# A nanobody against an Mth938-like domain

The target was an Mth938-like domain-containing protein from Alphaproteobacteria.

Target sequence: MRSVPEVSERFLPERALIDSYGNGGFRFAGMSHQGSLLILADGMHAWRPGRFADVGLADFATVLSAGKQPAFLLFGTGATMHLPSPHLMQAFAEAGTALEAMTTGAAVRTYNILLAEKRDVAAALLAVELAR

Starting nanobody, numbered sequentially along the chain: QVQLVESGGGVVQAGGSLRLSCAASGSLRGVFKFAWYRQAPGNVRRLVAAIYVIIDKINYEDSVRGRFTISRDNAENTVSLQMNSLKPEDTAIYYCNVRRLSPSGNTLETSWGQGTQVTVSS

Structure prediction before any mutation:
Amino acid sequence: MRSVPEVSERFLPERALIDSYGNGGFRFAGMSHQGSLLILADGMHAWRPGRFADVGLADFATVLSAGKQPAFLLFGTGATMHLPSPHLMQAFAEAGTALEAMTTGAAVRTYNILLAEKRDVAAALLAVELAR
Amino acid sequence: QVQLVESGGGVVQAGGSLRLSCAASGSLRGVFKFAWYRQAPGNVRRLVAAIYVIIDKINYEDSVRGRFTISRDNAENTVSLQMNSLKPEDTAIYYCNVRRLSPSGNTLETSWGQGTQVTVSS
């Protein structure tokens, strides 16, 4: 039996600027969230993986199977930049969603700039201990 | 659309240098990233170096850090990769890559060059 894609716990019904990150979490909209963060058109969500090595295709199920997929996703891979697996890249290509991997710090800065410009930006951000 | 023309590939002995150049033309508004990728035989295409324009940041693959330098010339719309201290394992087809935000800002549009061969003999 094929499992239904996991729906991550949603903290906000809309996107928010990320005020700070580090110590394994993110601060936004007057809140502190411990752990990784998934940001989609419908808000800010908890994201399961803690480290790049733990990331699998299933962790993007809500991105890839949603009725209204984002046009692109910023993937913050942690303290250092990691290249997504060929299988992940293929899944995103088939879905028509561009995947852009960068360090979590770079992804946070890029996300905030694009959101402030009122752009439709999605992000999957692995938490890090130290903000750069 | 963006058109990309690479040049500068060739055969060089280990320890040598090459400079790759990528001339970009067409609609260059909203450029998100200029990058060089490479693909060795039997392997997938992998990032070598990128300029993330929107945050003004340069990133390098670990194996080339300190040996390769990516740069751009805004007046000429060219992106270059200076490759020093070349090793046989740097042998690959090198591809220029541009990603730009569409005018609506909701799509990352990707353009690739045709590739230029770099062969490093031992």

All structures and outcomes below were computed, and none was confirmed by experiment.

## CDR2 and CDR3 against the target's helix and strands

The I54->L + R99->K mutant was predicted to be a far weaker binder than the starting design. In CDR2, I54 had rested on the target's helical I113 and L114. In CDR3, R99 had formed a salt bridge with target E100 and a hydrogen bond to the backbone of target L99. The mutant could not be placed reliably, so contacts did not reveal which conservative swap was costly. The starting sequence remained the working design.

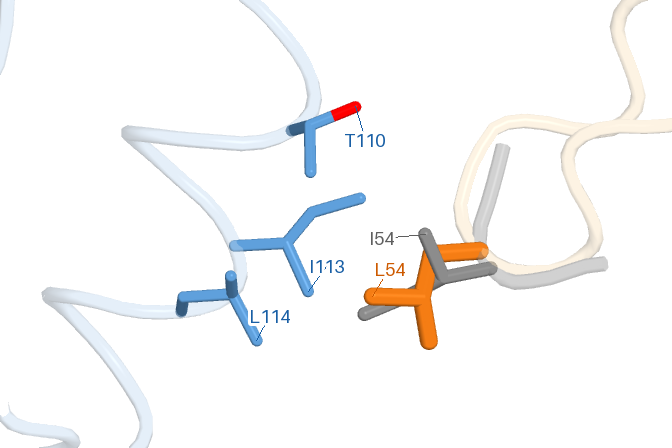
I54->L is shown beside target T110, I113 and L114, with the old side chain gray, the new one orange and target residues blue. Dashes in these pictures mark polar contacts in a single prediction; the description keeps to bonds found in a majority of the models.

After K57->E + L101->F, the predicted affinity was higher. Binder K57 had held a positive charge near target R109, whereas glutamate lay against that arginine and formed a salt bridge. In CDR3, the larger F101 kept leucine's contact with target F72 and also reached L114 and R119. Binder I55 gained a contact with target I113. Charge pairing and fuller packing may both have helped, and both swaps entered the working design.

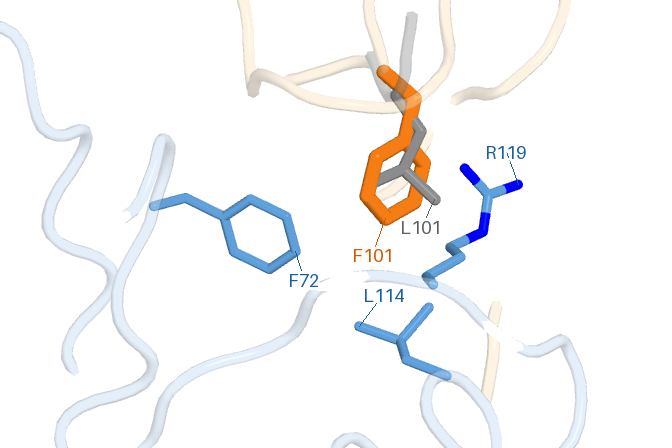
L101->F is shown with target F72, L114 and R119.

Swapping in I55->T + E57->W left a weaker predicted binder. In CDR2, I55 had covered target A106, R109, T110 and I113, while threonine touched only R109. Tryptophan found target M102, T103 and A106 but gave up the salt bridge to R109. The new packing probably did not repay the combined losses, and neither swap was kept.

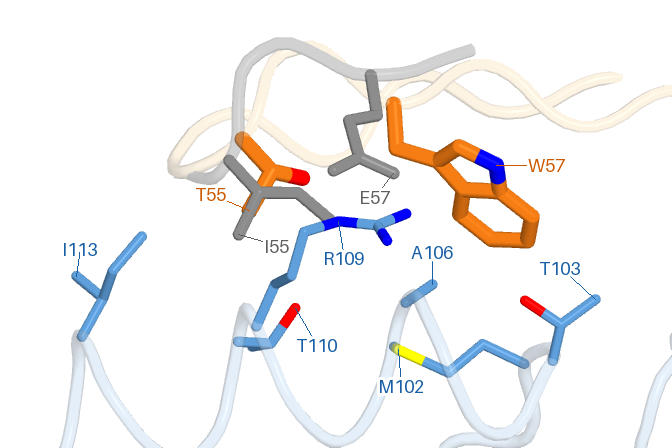
I55->T + E57->W is shown with target M102, T103, A106, R109, T110 and I113.

Y52->F + N106->R, placed in the working design, shifted modelled binding favorably. In CDR2, Y52 had lain against target M102, and without the hydroxyl the ring met both E100 and M102 on the target strand. In CDR3, N106 had only grazed target A71, and arginine brushed A71 and F72 just as lightly. Elsewhere, binder F32 gained contact with target L74 and binder N59 hydrogen-bonded to the backbone of target T103, while binder I55 lost target I113. The gain may have reflected this wider resettling. Both swaps were carried forward.

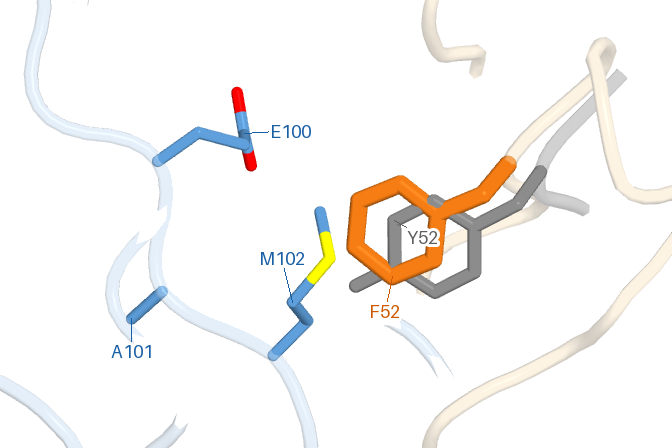
Y52->F is shown with target E100, A101 and M102.

For F52->Y + R99->K, the computed effect on binding was unfavorable. The restored tyrosine kept target M102 and traded packing on E100 for a hydrogen bond to the A101 backbone. Lysine preserved the salt bridge with target E100 but lacked arginine's contacts with A98 and the L99 backbone. Binder K33 and L108 also lost their packing on target E100 and A98, respectively. Charge alone may not have replaced arginine's broad, hydrogen-bonding head, although that swap was not isolated. The working design stood.

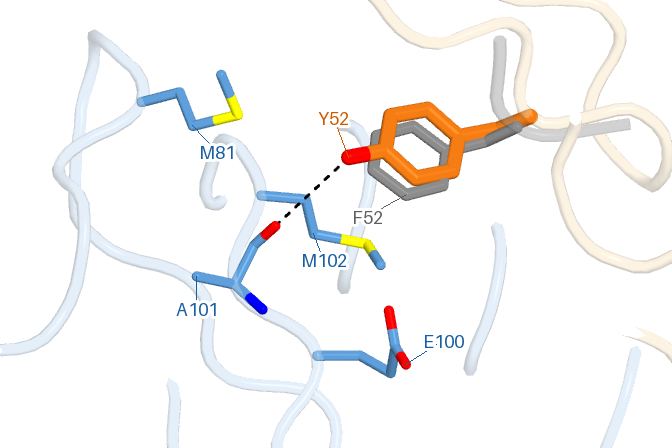
F52->Y is shown with target M81, E100, A101 and M102.

The V53->A + I55->T mutant was predicted to bind more strongly than the working design. Neither side chain at CDR2 position 53 touched the target consistently, and threonine kept target R109 while releasing A106 and T110. Around them, binder I54, E57 and N59 gained packing on target L114, A106 and M102, respectively. Binder F32 lost target T110, binder F52 lost target E100, and binder R99 lost its bond to the target L99 backbone. This mixed exchange did not readily explain the gain. Both swaps were kept, and threonine's success here suggested that E57->W had been the main liability in their earlier pairing.

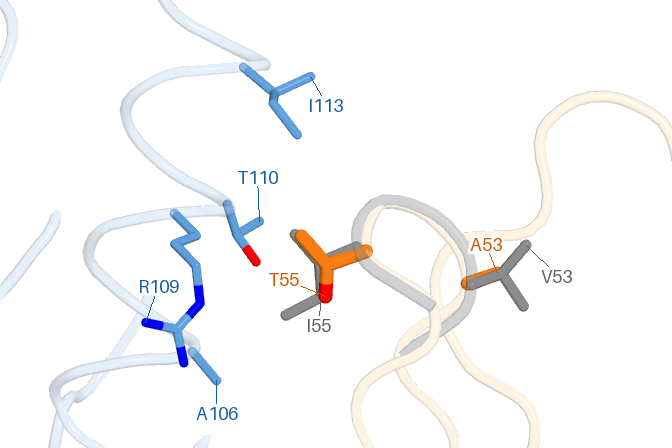
V53->A + I55->T is shown with target A106, R109, T110 and I113.

## Polar contacts around target E100 and T103

After K33->R + N59->M, the expected affinity was much lower. In CDR1, arginine kept lysine's packing and salt bridge with target E100. In CDR2, methionine still touched target M81 and M102 and lay against T103, but it could not reproduce asparagine's hydrogen bond to the T103 backbone. Binder framework residues V44, R46 and R65 also parted from target P86, L83 and T80. The missing bond may have helped to seat that flank of the nanobody. Neither swap was adopted.

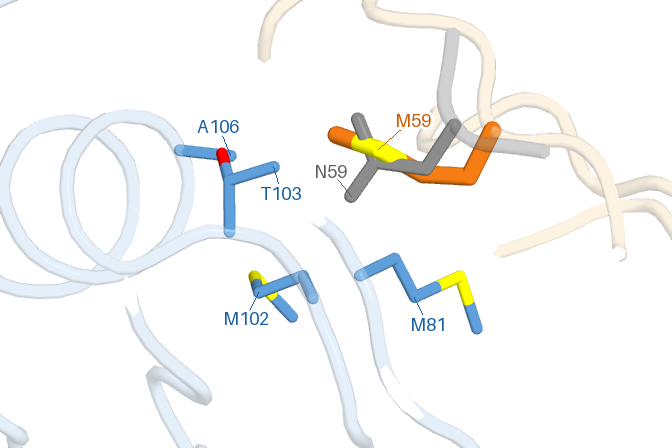
N59->M is shown with target M81, M102, T103 and A106.

Swapping in T55->Q + R99->H gave a far weaker binder in the prediction. Binder T55 had touched target R109, and binder R99 had lain along target A98 and E100, pairing with the latter's charge. No dependable complex emerged. Histidine, shorter and mostly uncharged, would be a poor partner for that glutamate, though the glutamine could also have contributed. The working design was unchanged.

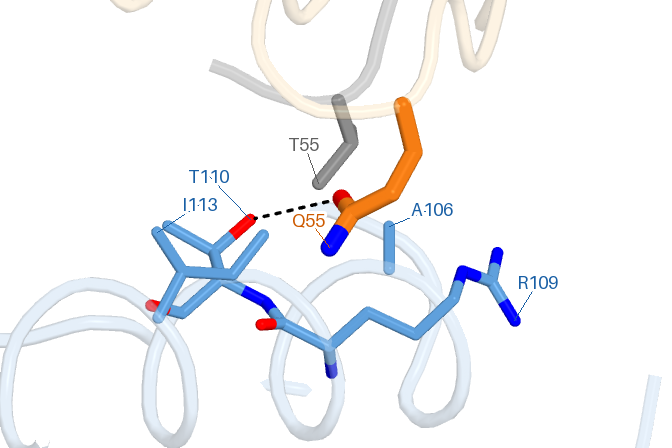
T55->Q is shown with target A106, R109, T110 and I113.

N59->V + G105->E shifted predicted binding sharply for the worse. Valine only skimmed target M81, losing asparagine's contact with M102 and its bond to T103. In CDR3, the G105 backbone had hydrogen-bonded to target R119, but glutamate found no stable partner despite its complementary charge. Binder V44, E61 and R65 lost framework contacts, which new contacts from binder F32, R99 and T107 apparently did not offset. Both swaps were dropped.

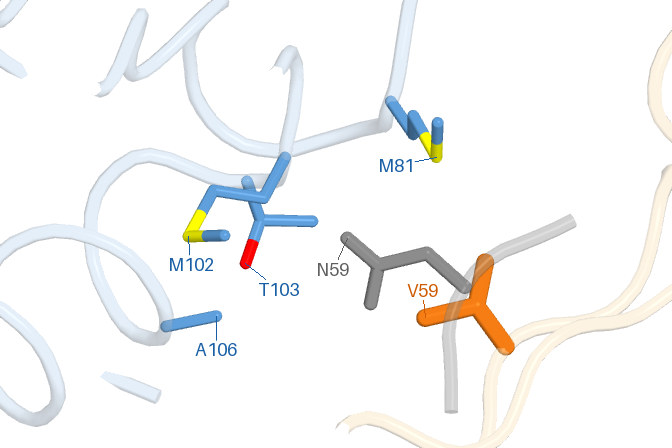
N59->V is shown with target M81, M102, T103 and A106.

For F32->S + N59->D, the modelled effect was strongly unfavorable. In CDR1, F32 had pressed against target L74 and E100, a surface that serine was probably too small to cover. Aspartate kept the shape of binder N59 but replaced its hydrogen-bond donor with a charge, where asparagine had met target M81, M102 and T103. Without a reliable binding geometry, both explanations remained inferences. The mutant was set aside.

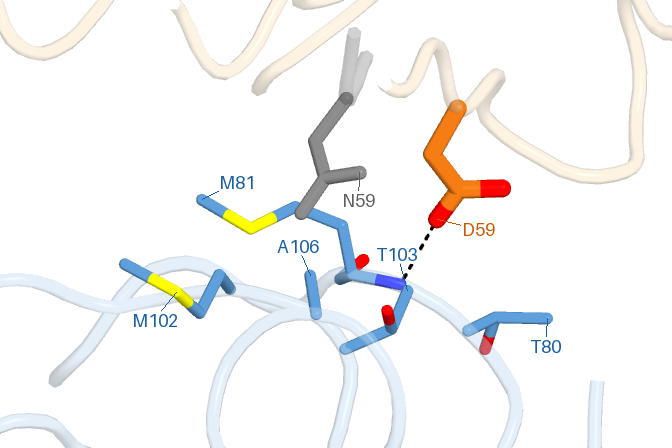
N59->D is shown with target T80, M81, M102, T103 and A106.

## The nonpolar surface around target F72, M102 and L114

The F32->P + F101->Y mutant was computed to be a much weaker binder than the working design. Proline removed the ring that had met target L74 and E100, and it may have distorted CDR1. Tyrosine added a hydroxyl to the ring that had sat among target F72, L114 and R119. The mutant's placement was too uncertain to distinguish these effects, and it was not retained.

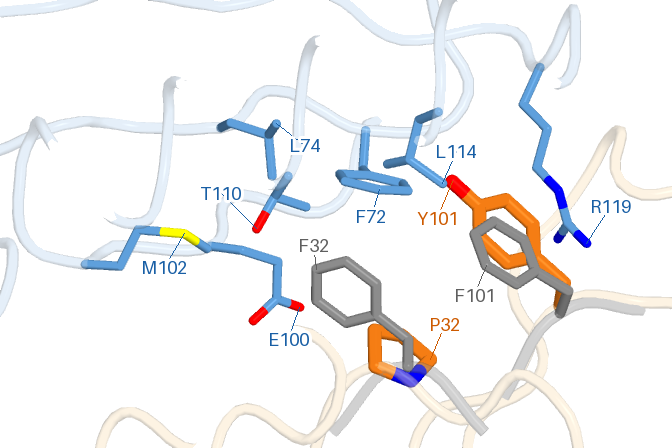
F32->P + F101->Y is shown with target F72, L74, E100, M102, T110, L114 and R119.

After F101->E + R106->N, predicted affinity fell steeply. Glutamate formed a salt bridge with target R119 but abandoned the ring's packing on F72, L114 and R119. Binder position 106 remained marginal, with asparagine just brushing target A71. CDR2 contacts rearranged, and binder V44 and R46 lost target P86 and L83. An ion pair seemed a poor exchange for nonpolar burial here. The working design stayed as it was.

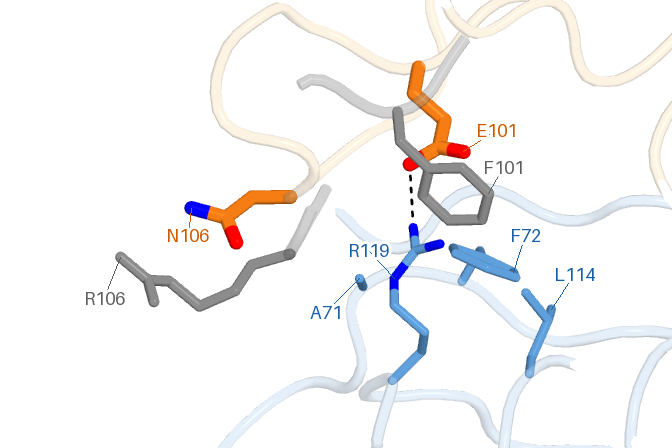
F101->E + R106->N is shown with target A71, F72, L114 and R119.

Swapping in R99->G + F101->Y left a much poorer predicted binder. Glycine removed the side chain that had engaged target A98 and E100, and it may have loosened CDR3. Tyrosine again added polarity to the ring that had faced target F72 and L114, but its own cost was never isolated. No trustworthy complex was obtained, and neither swap was kept.

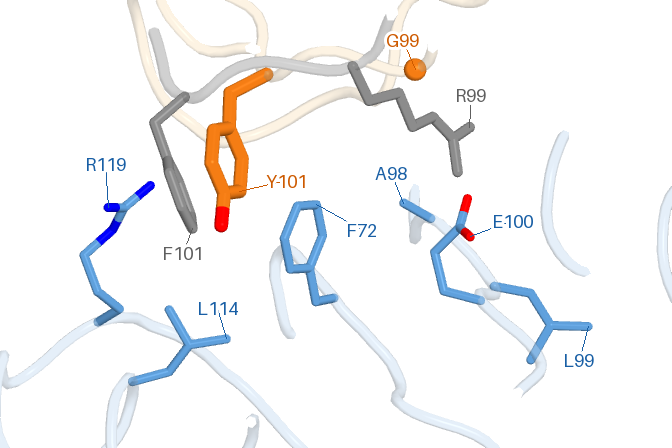
R99->G + F101->Y is shown with target F72, A98, L99, E100, L114 and R119.

F52->W + F101->Q, placed in the working design, produced a large unfavorable shift in computed binding. Tryptophan may have crowded the site where binder F52 met target M102, while glutamine offered a polar amide where a ring had covered target F72 and L114. The mutant had no well-defined position from which to check either idea, and it was discarded.

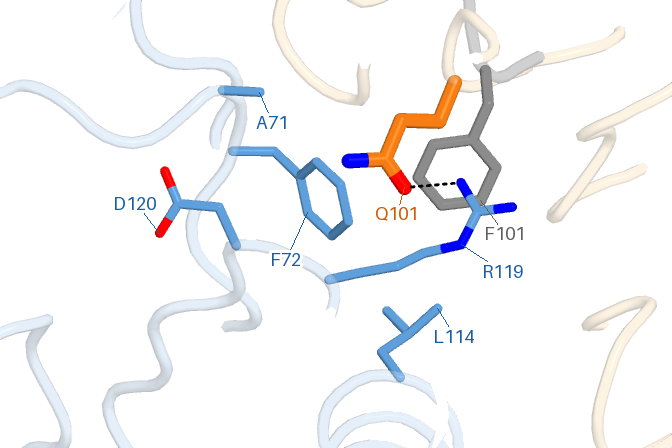
F101->Q is shown with target A71, F72, L114, R119 and D120.

For F32->W + I54->M, the prediction was strongly unfavorable. Binder F32 had fitted against target L74 and E100, and binder I54 against target I113 and L114. Both replacements were hydrophobic, yet no reliable complex was found, suggesting that size or shape mattered at one or both sites. Neither swap was carried forward.

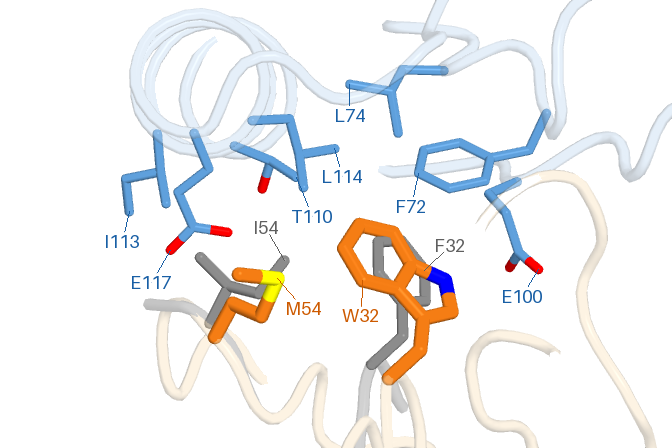
F32->W + I54->M is shown with target F72, L74, E100, T110, I113, L114 and E117.

## The interface as a whole

The best design carried Y52->F + V53->A + I55->T + K57->E + L101->F + N106->R. It was predicted to bind far better than the start, with a confidently modelled interface.

Final sequence: QVQLVESGGGVVQAGGSLRLSCAASGSLRGVFKFAWYRQAPGNVRRLVAAIFAITDEINYEDSVRGRFTISRDNAENTVSLQMNSLKPEDTAIYYCNVRRFSPSGRTLETSWGQGTQVTVSS

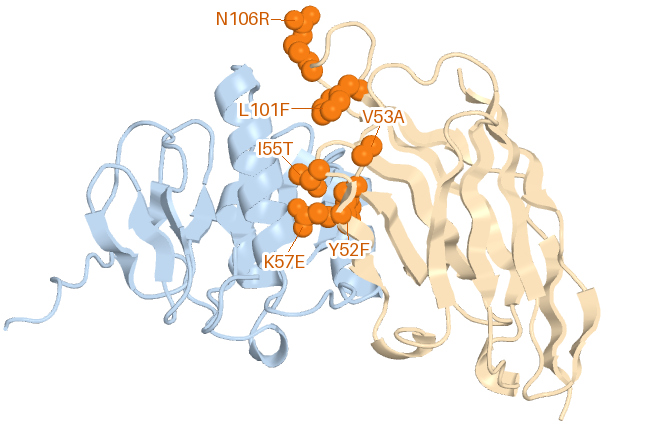
The final complex is shown with the target pale blue, the binder pale orange and side chains that differ from the start as orange spheres.

The predictions favored complementary charges, with binder K33 and R99 at target E100 and binder E57 at target R109. They also favored fitted nonpolar side chains: binder F32 on target L74, F52 on target M102, I54 on target I113 and L114, and F101 among target F72, L114 and R119. Binder N59 supplied a neutral amide to the target T103 backbone, and the binder G105 backbone bonded to target R119. Framework residues covered target T80, M81, L83 and P86, while smaller side chains were accommodated at binder positions 53 and 55.

On the binder, the predictions disfavored mutants that replaced R99 or N59, gave up the charge of E57, made position 101 more polar, or altered the phenylalanines at 32 and 52. Because every mutant paired two swaps, these preferences for individual positions remained inferences.